# Fitting a minibinder to the helical face of RaiA

The helical face of the ribosome-associated translation inhibitor RaiA from Bacteroidota poses a mixed chemical problem. A few aromatic and aliphatic side chains lie among many charged ones, so a binder must cover nonpolar surface without stranding charges away from water or a partner. All structures and outcomes here are model predictions, and experiments might show otherwise.

Target sequence: MKWDIQTVDFKATEELLSFTEEKVSGLHKYYDQIVGAEVYLKLIQDEANQNKKAEIKLNIPGNDLFAESHDASFEKAVHDAVDKLKGQIRKLKTKMQKH

Starting minibinder, 94 residues: PSEEFKEKREELIEILEKLSEKPLVKIEKETAEKIKELVDAIANEVSDEFEVYWLADDLLFYGKYYYKYSDDKEEYQKEAREALKDLIDFLKEQ

A model of the two together, with the target as the first chain:
Amino acid sequence: MKWDIQTVDFKATEELLSFTEEKVSGLHKYYDQIVGAEVYLKLIQDEANQNKKAEIKLNIPGNDLFAESHDASFEKAVHDAVDKLKGQIRKLKTKMQKH
Amino acid sequence: PSEEFKEKREELIEILEKLSEKPLVKIEKETAEKIKELVDAIANEVSDEFEVYWLADDLLFYGKYYYKYSDDKEEYQKEAREALKDLIDFLKEQ
């Protein structure tokens, strides 16, 4: 399984990288067809100081999923982006289980 | 369900109800690790493994990080309290 976390124009702490890896890799429990993930952590311009963005792409054969969020902290941005992906996974699994 | 499932489910509910009794949901590292352990132990015998993990993840994020990002205290408490109630209700229906 491929895990790729990139930071853009800043240096992430080990704590942030470990938190991010744990949260993103945990998605495999929700959908074991995930073969990898690409994570981008970025500083953006934001008038309300919610300038920390997380972009997450999940690699699934034939159906890559994507989510993004931004917040005042990277940990919240990652949590929110992961939460969006959980919702997308649930919708995808529901379609596969139609009667 | 197995005897181990019944024991672990009851242990988890007890921990969660004690948290519910406090005026603020605040989850220390050791309690968070115990909750993760108990959820993992029962996840394969609950009606919706996806749901139990999602509720536990939300509870632990908002309850563990309560004091790290002070601007969001009200939001964190609302989310933690909601996840706590939903998780307890979910477990009691198992």

The binder faces RaiA mainly with its third helix. Each step edits the parent sequence, meaning the best design so far. Residues belong to the binder unless marked as the target's.

## The aromatic face of helix 3

The first step is D40E+F61T. D40 in helix 2 forms a salt bridge with target K29, while F61 lies against target F19, E75, K76 and H79. The predicted effect is strongly negative, and no reliable pose emerges. Threonine probably cannot fill the ring's space, although D40E may contribute.

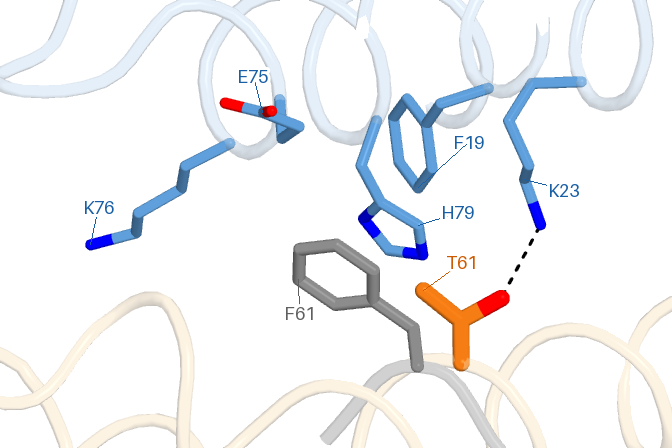
F61T near target F19, K23, E75, K76 and H79, with the old side chain gray, the new one orange and target residues blue. In every panel, a dashed line is a polar contact in that particular model; the text goes by what most predictions agree on, which may be fewer bonds.

K36N+F50W alters a helix 2 lysine paired with target E22 and a ring resting on target Y30, K86, I89 and R90. The variant scores below the parent sequence. N36 makes no lasting contact, and W50 exchanges target K86 for K93. Either the missing salt bridge or the shifted packing could be responsible.

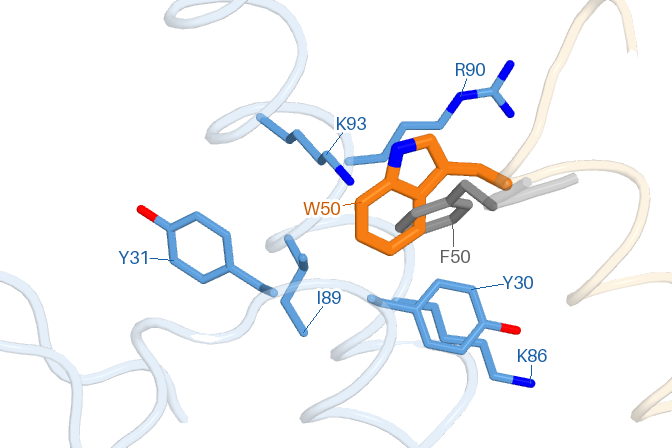
F50W among target Y30, Y31, K86, I89, R90 and K93.

F50V+W54L replaces that same ring along with W54, which contacts target D83, K86, G87 and R90 and hydrogen-bonds to D83 and, through a backbone interaction, Y30. The modelled interface deteriorates. V50 misses target I89, and L54 retains only packing with target D83 and K86, suggesting that smaller aliphatic groups cover this patch poorly.

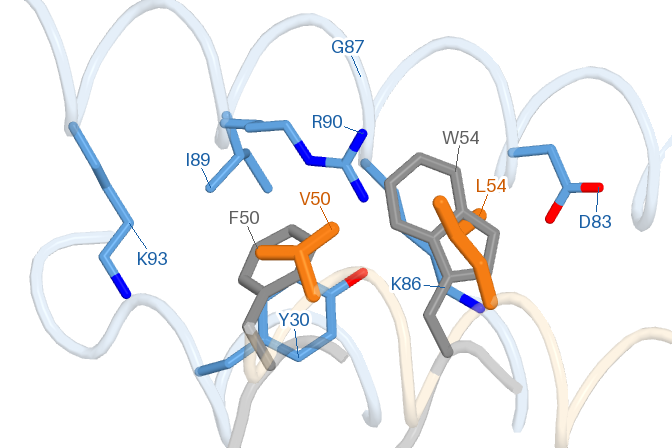
F50V+W54L with target Y30, D83, K86, G87, I89 and R90.

In E51K+D71E, E51 starts out paired with target R90, whereas loop residue D71 has no stable target partner. The result is a predicted gain, and both edits enter the parent sequence. K51 only grazes target R90 and W54 loses contact with it, but D57 gains a salt bridge to target K29. That rearrangement may help, though neither edit is tested alone.

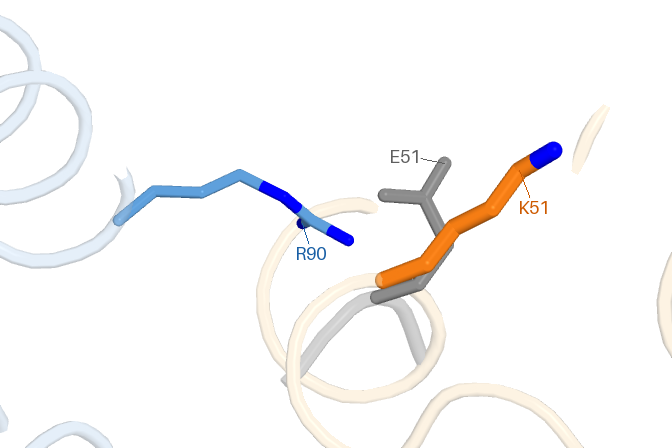
E51K beside target R90.

## Helix 3 and the loop before it

F50T+Y62V changes the ring on the target's Y30 and I89 patch and another lying against target K76 and H79. A large predicted loss follows. The binder cannot be placed with confidence, plausibly because short, branched side chains offer less surface and suit helices poorly.

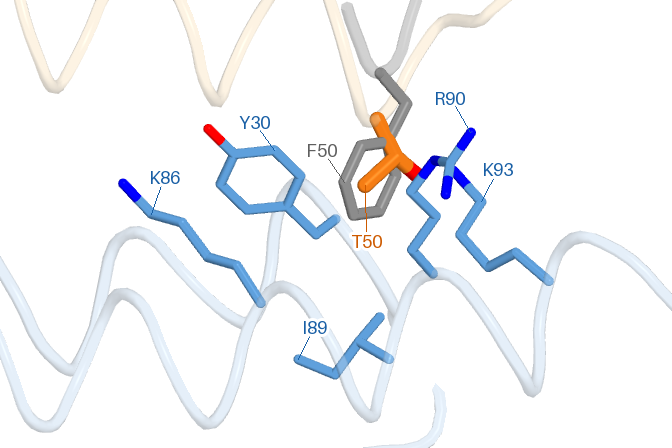
F50T with target Y30, K86, I89, R90 and K93.

D48Q+Y66F involves a loop aspartate that pairs with target R90 in the parent sequence and a tyrosine without steady target contact. This variant is far inferior by the score, and its pose is uncertain. Neutralizing the arginine's partner may matter, as may removing the Y66 hydroxyl.

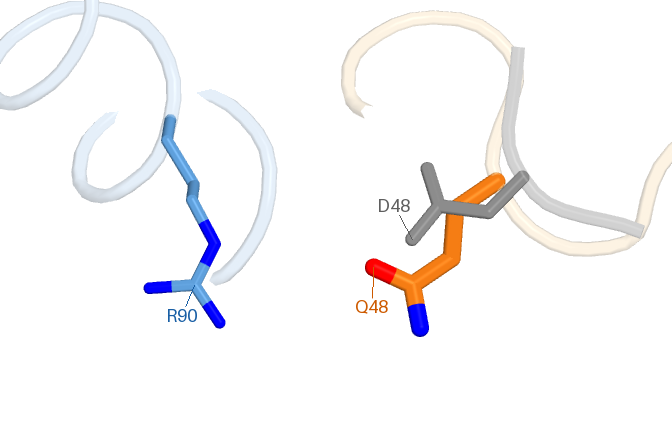
D48Q beside target R90.

Y62K+Y66D puts charges in place of the ring on target K76 and H79 and the noncontacting Y66. The modelled interface deteriorates sharply. K62 scarcely reaches target H79, D66 finds no partner, and the contacts of K36 with target E22 and Y53 with target K29 disappear. Lysine is probably a poor substitute for a ring beside target K76.

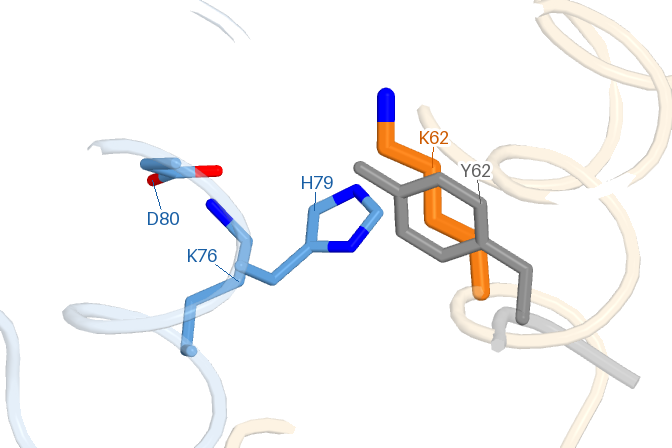
Y62K near target K76, H79 and D80.

K18E+S47D edits helix 1 and the loop, at positions with no persistent target contact. The predicted effect is about neutral, and the parent sequence stays. Neither new carboxylate engages RaiA, which may explain the tolerance.

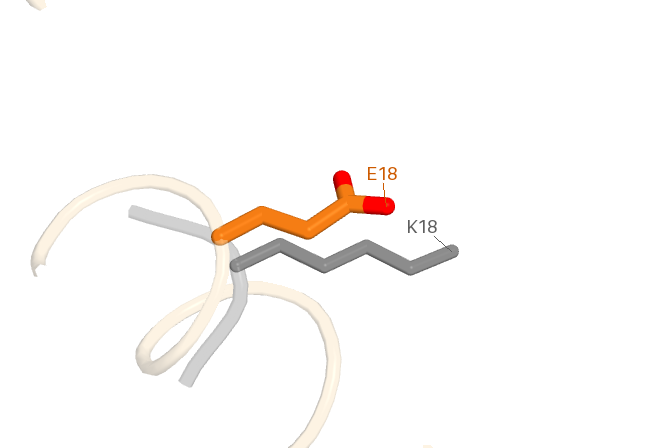
K18E, with no target residue close enough to draw.

## The middle of helix 3

D57L+Y62N replaces an aspartate that bridges target K29 and K86 and hydrogen-bonds to target Y30, plus the ring on target K76 and H79. It scores far below the parent sequence and yields no dependable pose. Leucine cannot reproduce those polar bonds, and asparagine offers little packing surface, so both edits are suspect.

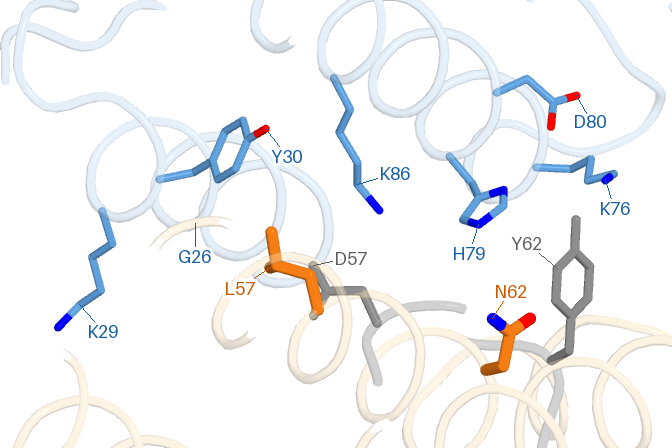
D57L+Y62N with target K29, Y30, K76, H79 and K86.

D57Y+Y62W places larger aromatics at the same sites, one between target K29 and K86, the other against target K76 and H79. The predicted loss is large, with no trustworthy placement. Extra ring area apparently cannot replace the charge, or W62 may itself fit badly.

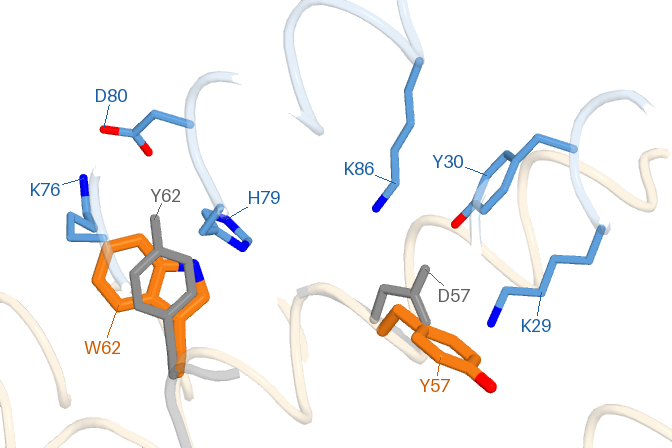
D57Y+Y62W laid onto the earlier design's pose, with target K29, Y30, K76, H79 and K86.

K36V+W54A changes the partner of target E22 and the indole spanning target D83, K86 and G87. The predicted effect is strongly negative. V36 makes no stable contact, and A54 keeps only its backbone hydrogen bond with target Y30. Y53, D57 and Y62 also lose interactions, suggesting that the indole, the lysine or both help seat the whole helix.

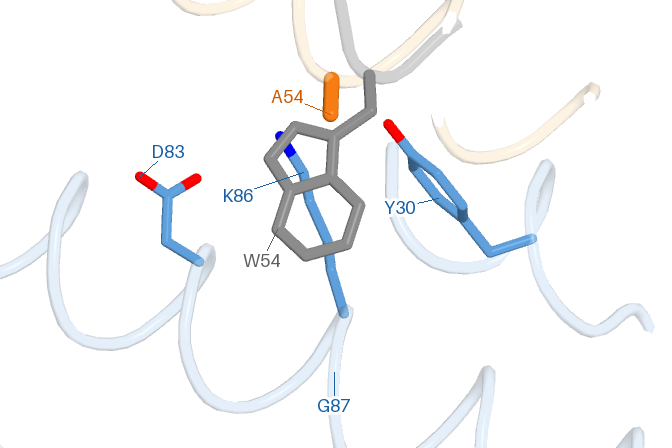
W54A with target Y30, D83, K86 and G87.

In D58R+F61Y, D58 sits near the like charge of target D83, and F61 meets target F19, E75, K76 and H79. The variant is far inferior by the score and lacks a reliable pose. Although charge reversal looks attractive, arginine may be too long here, or the added hydroxyl may be hard to bury.

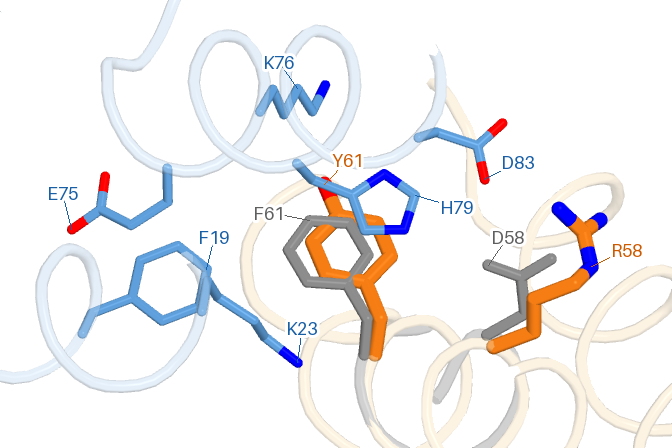
D58R+F61Y with target F19, E75, K76, H79 and D83.

## Around target Y30 and R90

F50M+Y66F exchanges the ring on target Y30, K86, I89 and R90 for a flexible chain and edits the noncontacting Y66. The modelled interface deteriorates greatly. M50 trades target K86 for K93, while F66 remains unengaged. The contacts hardly explain so large an effect, and Y66 may have a role within the binder.

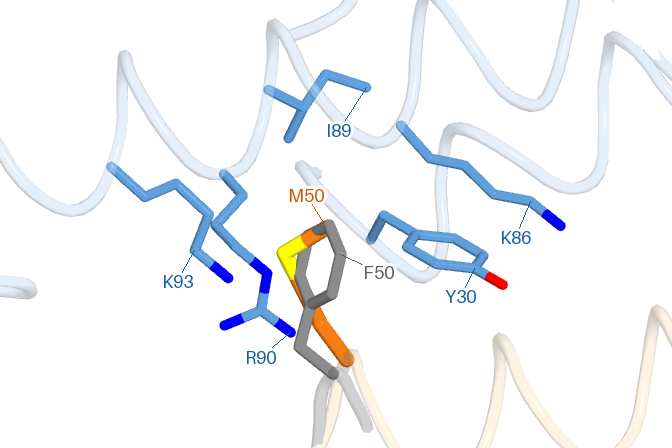
F50M among target Y30, K86, I89, R90 and K93.

K36V+D48Q neutralizes the partners of target E22 and R90, respectively. A large predicted loss results, and the binding geometry is unresolved. One or both of these outer salt bridges probably help orient the binder.

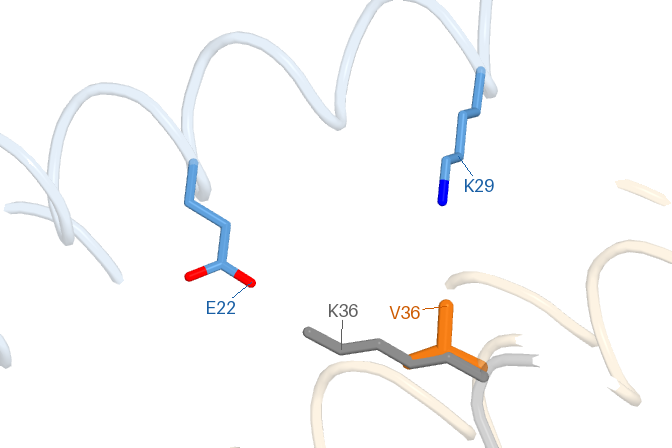
K36V near target E22 and K29.

F50M+Y53G revisits the ring beside target I89 and changes Y53, which lies on target K29 and Y30 and shares a backbone hydrogen bond with the latter. The variant scores below the parent sequence. M50 contacts target Y30, R90 and K93, and G53 only brushes target Y30. W54 shifts onto target Y30 and R90 and loses its hydrogen bonds, so the replaced rings may help position it.

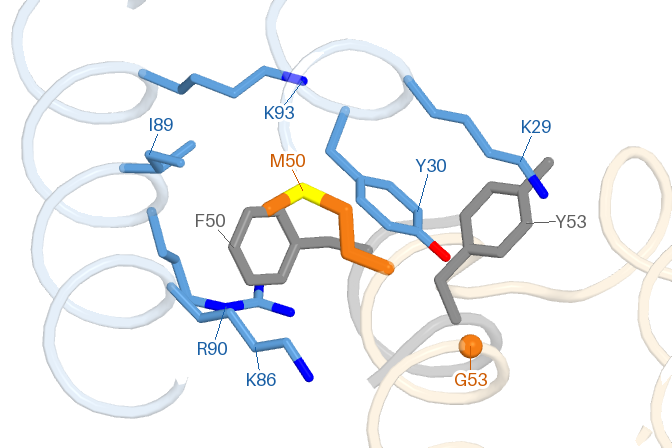
F50M+Y53G with target K29, Y30, K86, I89, R90 and K93.

K51E+D72K reverts the lysine that grazes target R90 and alters a loop aspartate with no regular target partner. The predicted effect is negative. E51 pairs with target R90, K72 pairs with target D71, and D40 takes over target K29 from D57. Losing the D57 pairing may outweigh the added bridges, but the cause is unclear.

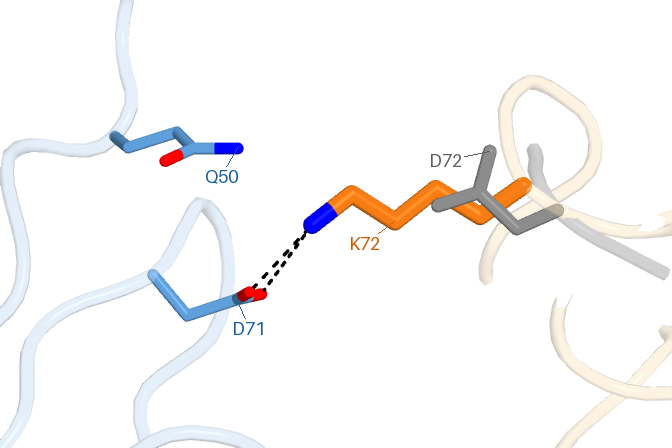
D72K near target Q50 and D71.

E21K+Y53F combines a noncontacting helix 1 position with the ring on target K29 and Y30. This variant is superior by the score and becomes the parent sequence. F53 preserves the packing and backbone hydrogen bond, so the hydroxyl appears dispensable, and K21 stays off the target. The unchanged contacts do not explain the gain or assign it to either edit.

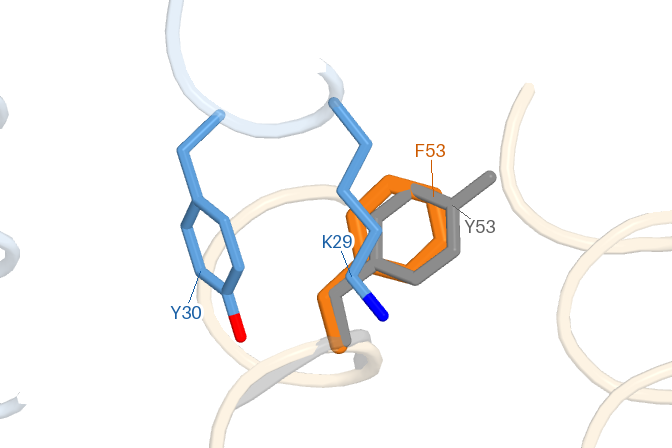
Y53F against target K29 and Y30.

## Around target F19 and H79

K51E+Y65Q changes the lysine at the edge of target R90 and a ring resting on target F19. The variant scores about level with the parent sequence, which is retained. E51 regains its salt bridge, Q65 hardly meets target F19, and Y69 stops packing against target E75. These effects may cancel, or each may be small.

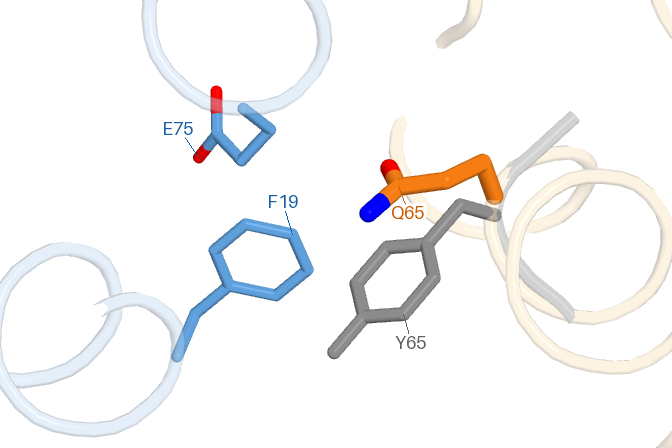
Y65Q near target F19 and E75.

K36N+D58H replaces the partner of target E22 and an aspartate that now hydrogen-bonds to target H79, close to target D83. The modelled interface deteriorates. N36 and H58 only skim target K29 and H79, respectively, while F50 loses target I89 and W54 loses target G87. Any relief of charge repulsion seems insufficient to offset the lost bonds.

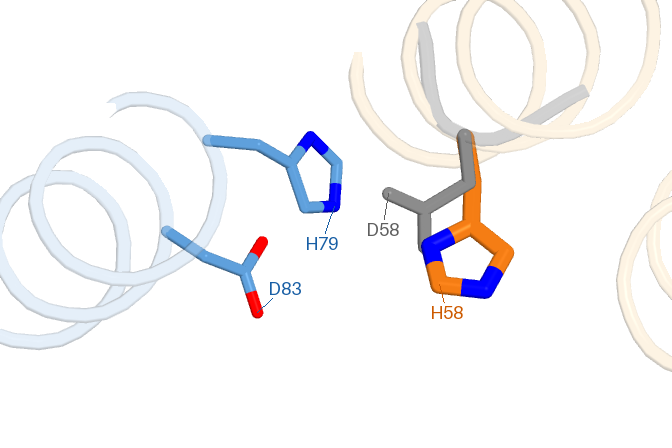
D58H beside target H79 and D83.

## The whole interface

The best design carries E21K+E51K+Y53F+D71E, scores far above the start and has a confidently predicted interface.

Final sequence: PSEEFKEKREELIEILEKLSKKPLVKIEKETAEKIKELVDAIANEVSDEFKVFWLADDLLFYGKYYYKYSEDKEEYQKEAREALKDLIDFLKEQ

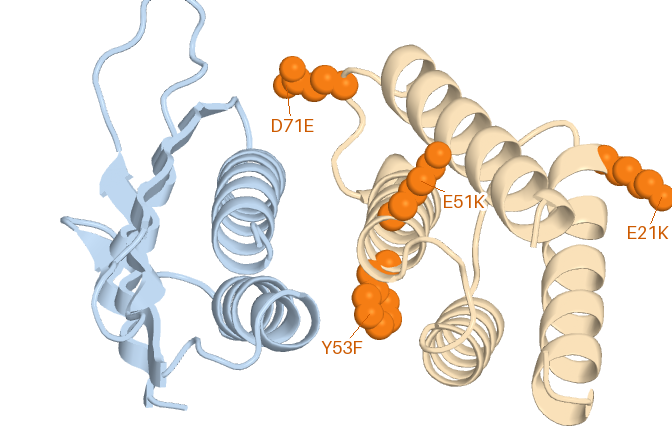
The final complex, with the target pale blue, the binder pale orange and side chains that differ from the start as orange spheres.

The predictions favor an aromatic stripe along helix 3. F50, F53 and W54 cover the region around target Y30 and K86, with W54 also hydrogen-bonding to target D83, while F61 and Y62 cover target K76 and H79. Y65, on target F19, appears more replaceable. Around these rings, the favored charges are an aspartate at 57 for target K29 and K86, another at 48 for target R90, and a lysine at 36 for target E22. In the final model, K68 also pairs with target E15, and Y69 hydrogen-bonds to target E75.

Because the edits come in pairs, each preference is an inference. The predictions disfavor shrinking or enlarging the rings at 50, 61 and 62, shrinking W54, neutralizing the charges at 36, 48 and 57, and replacing D58 or Y66. They favor keeping the central packing and polar network intact over simply adding salt bridges at the rim.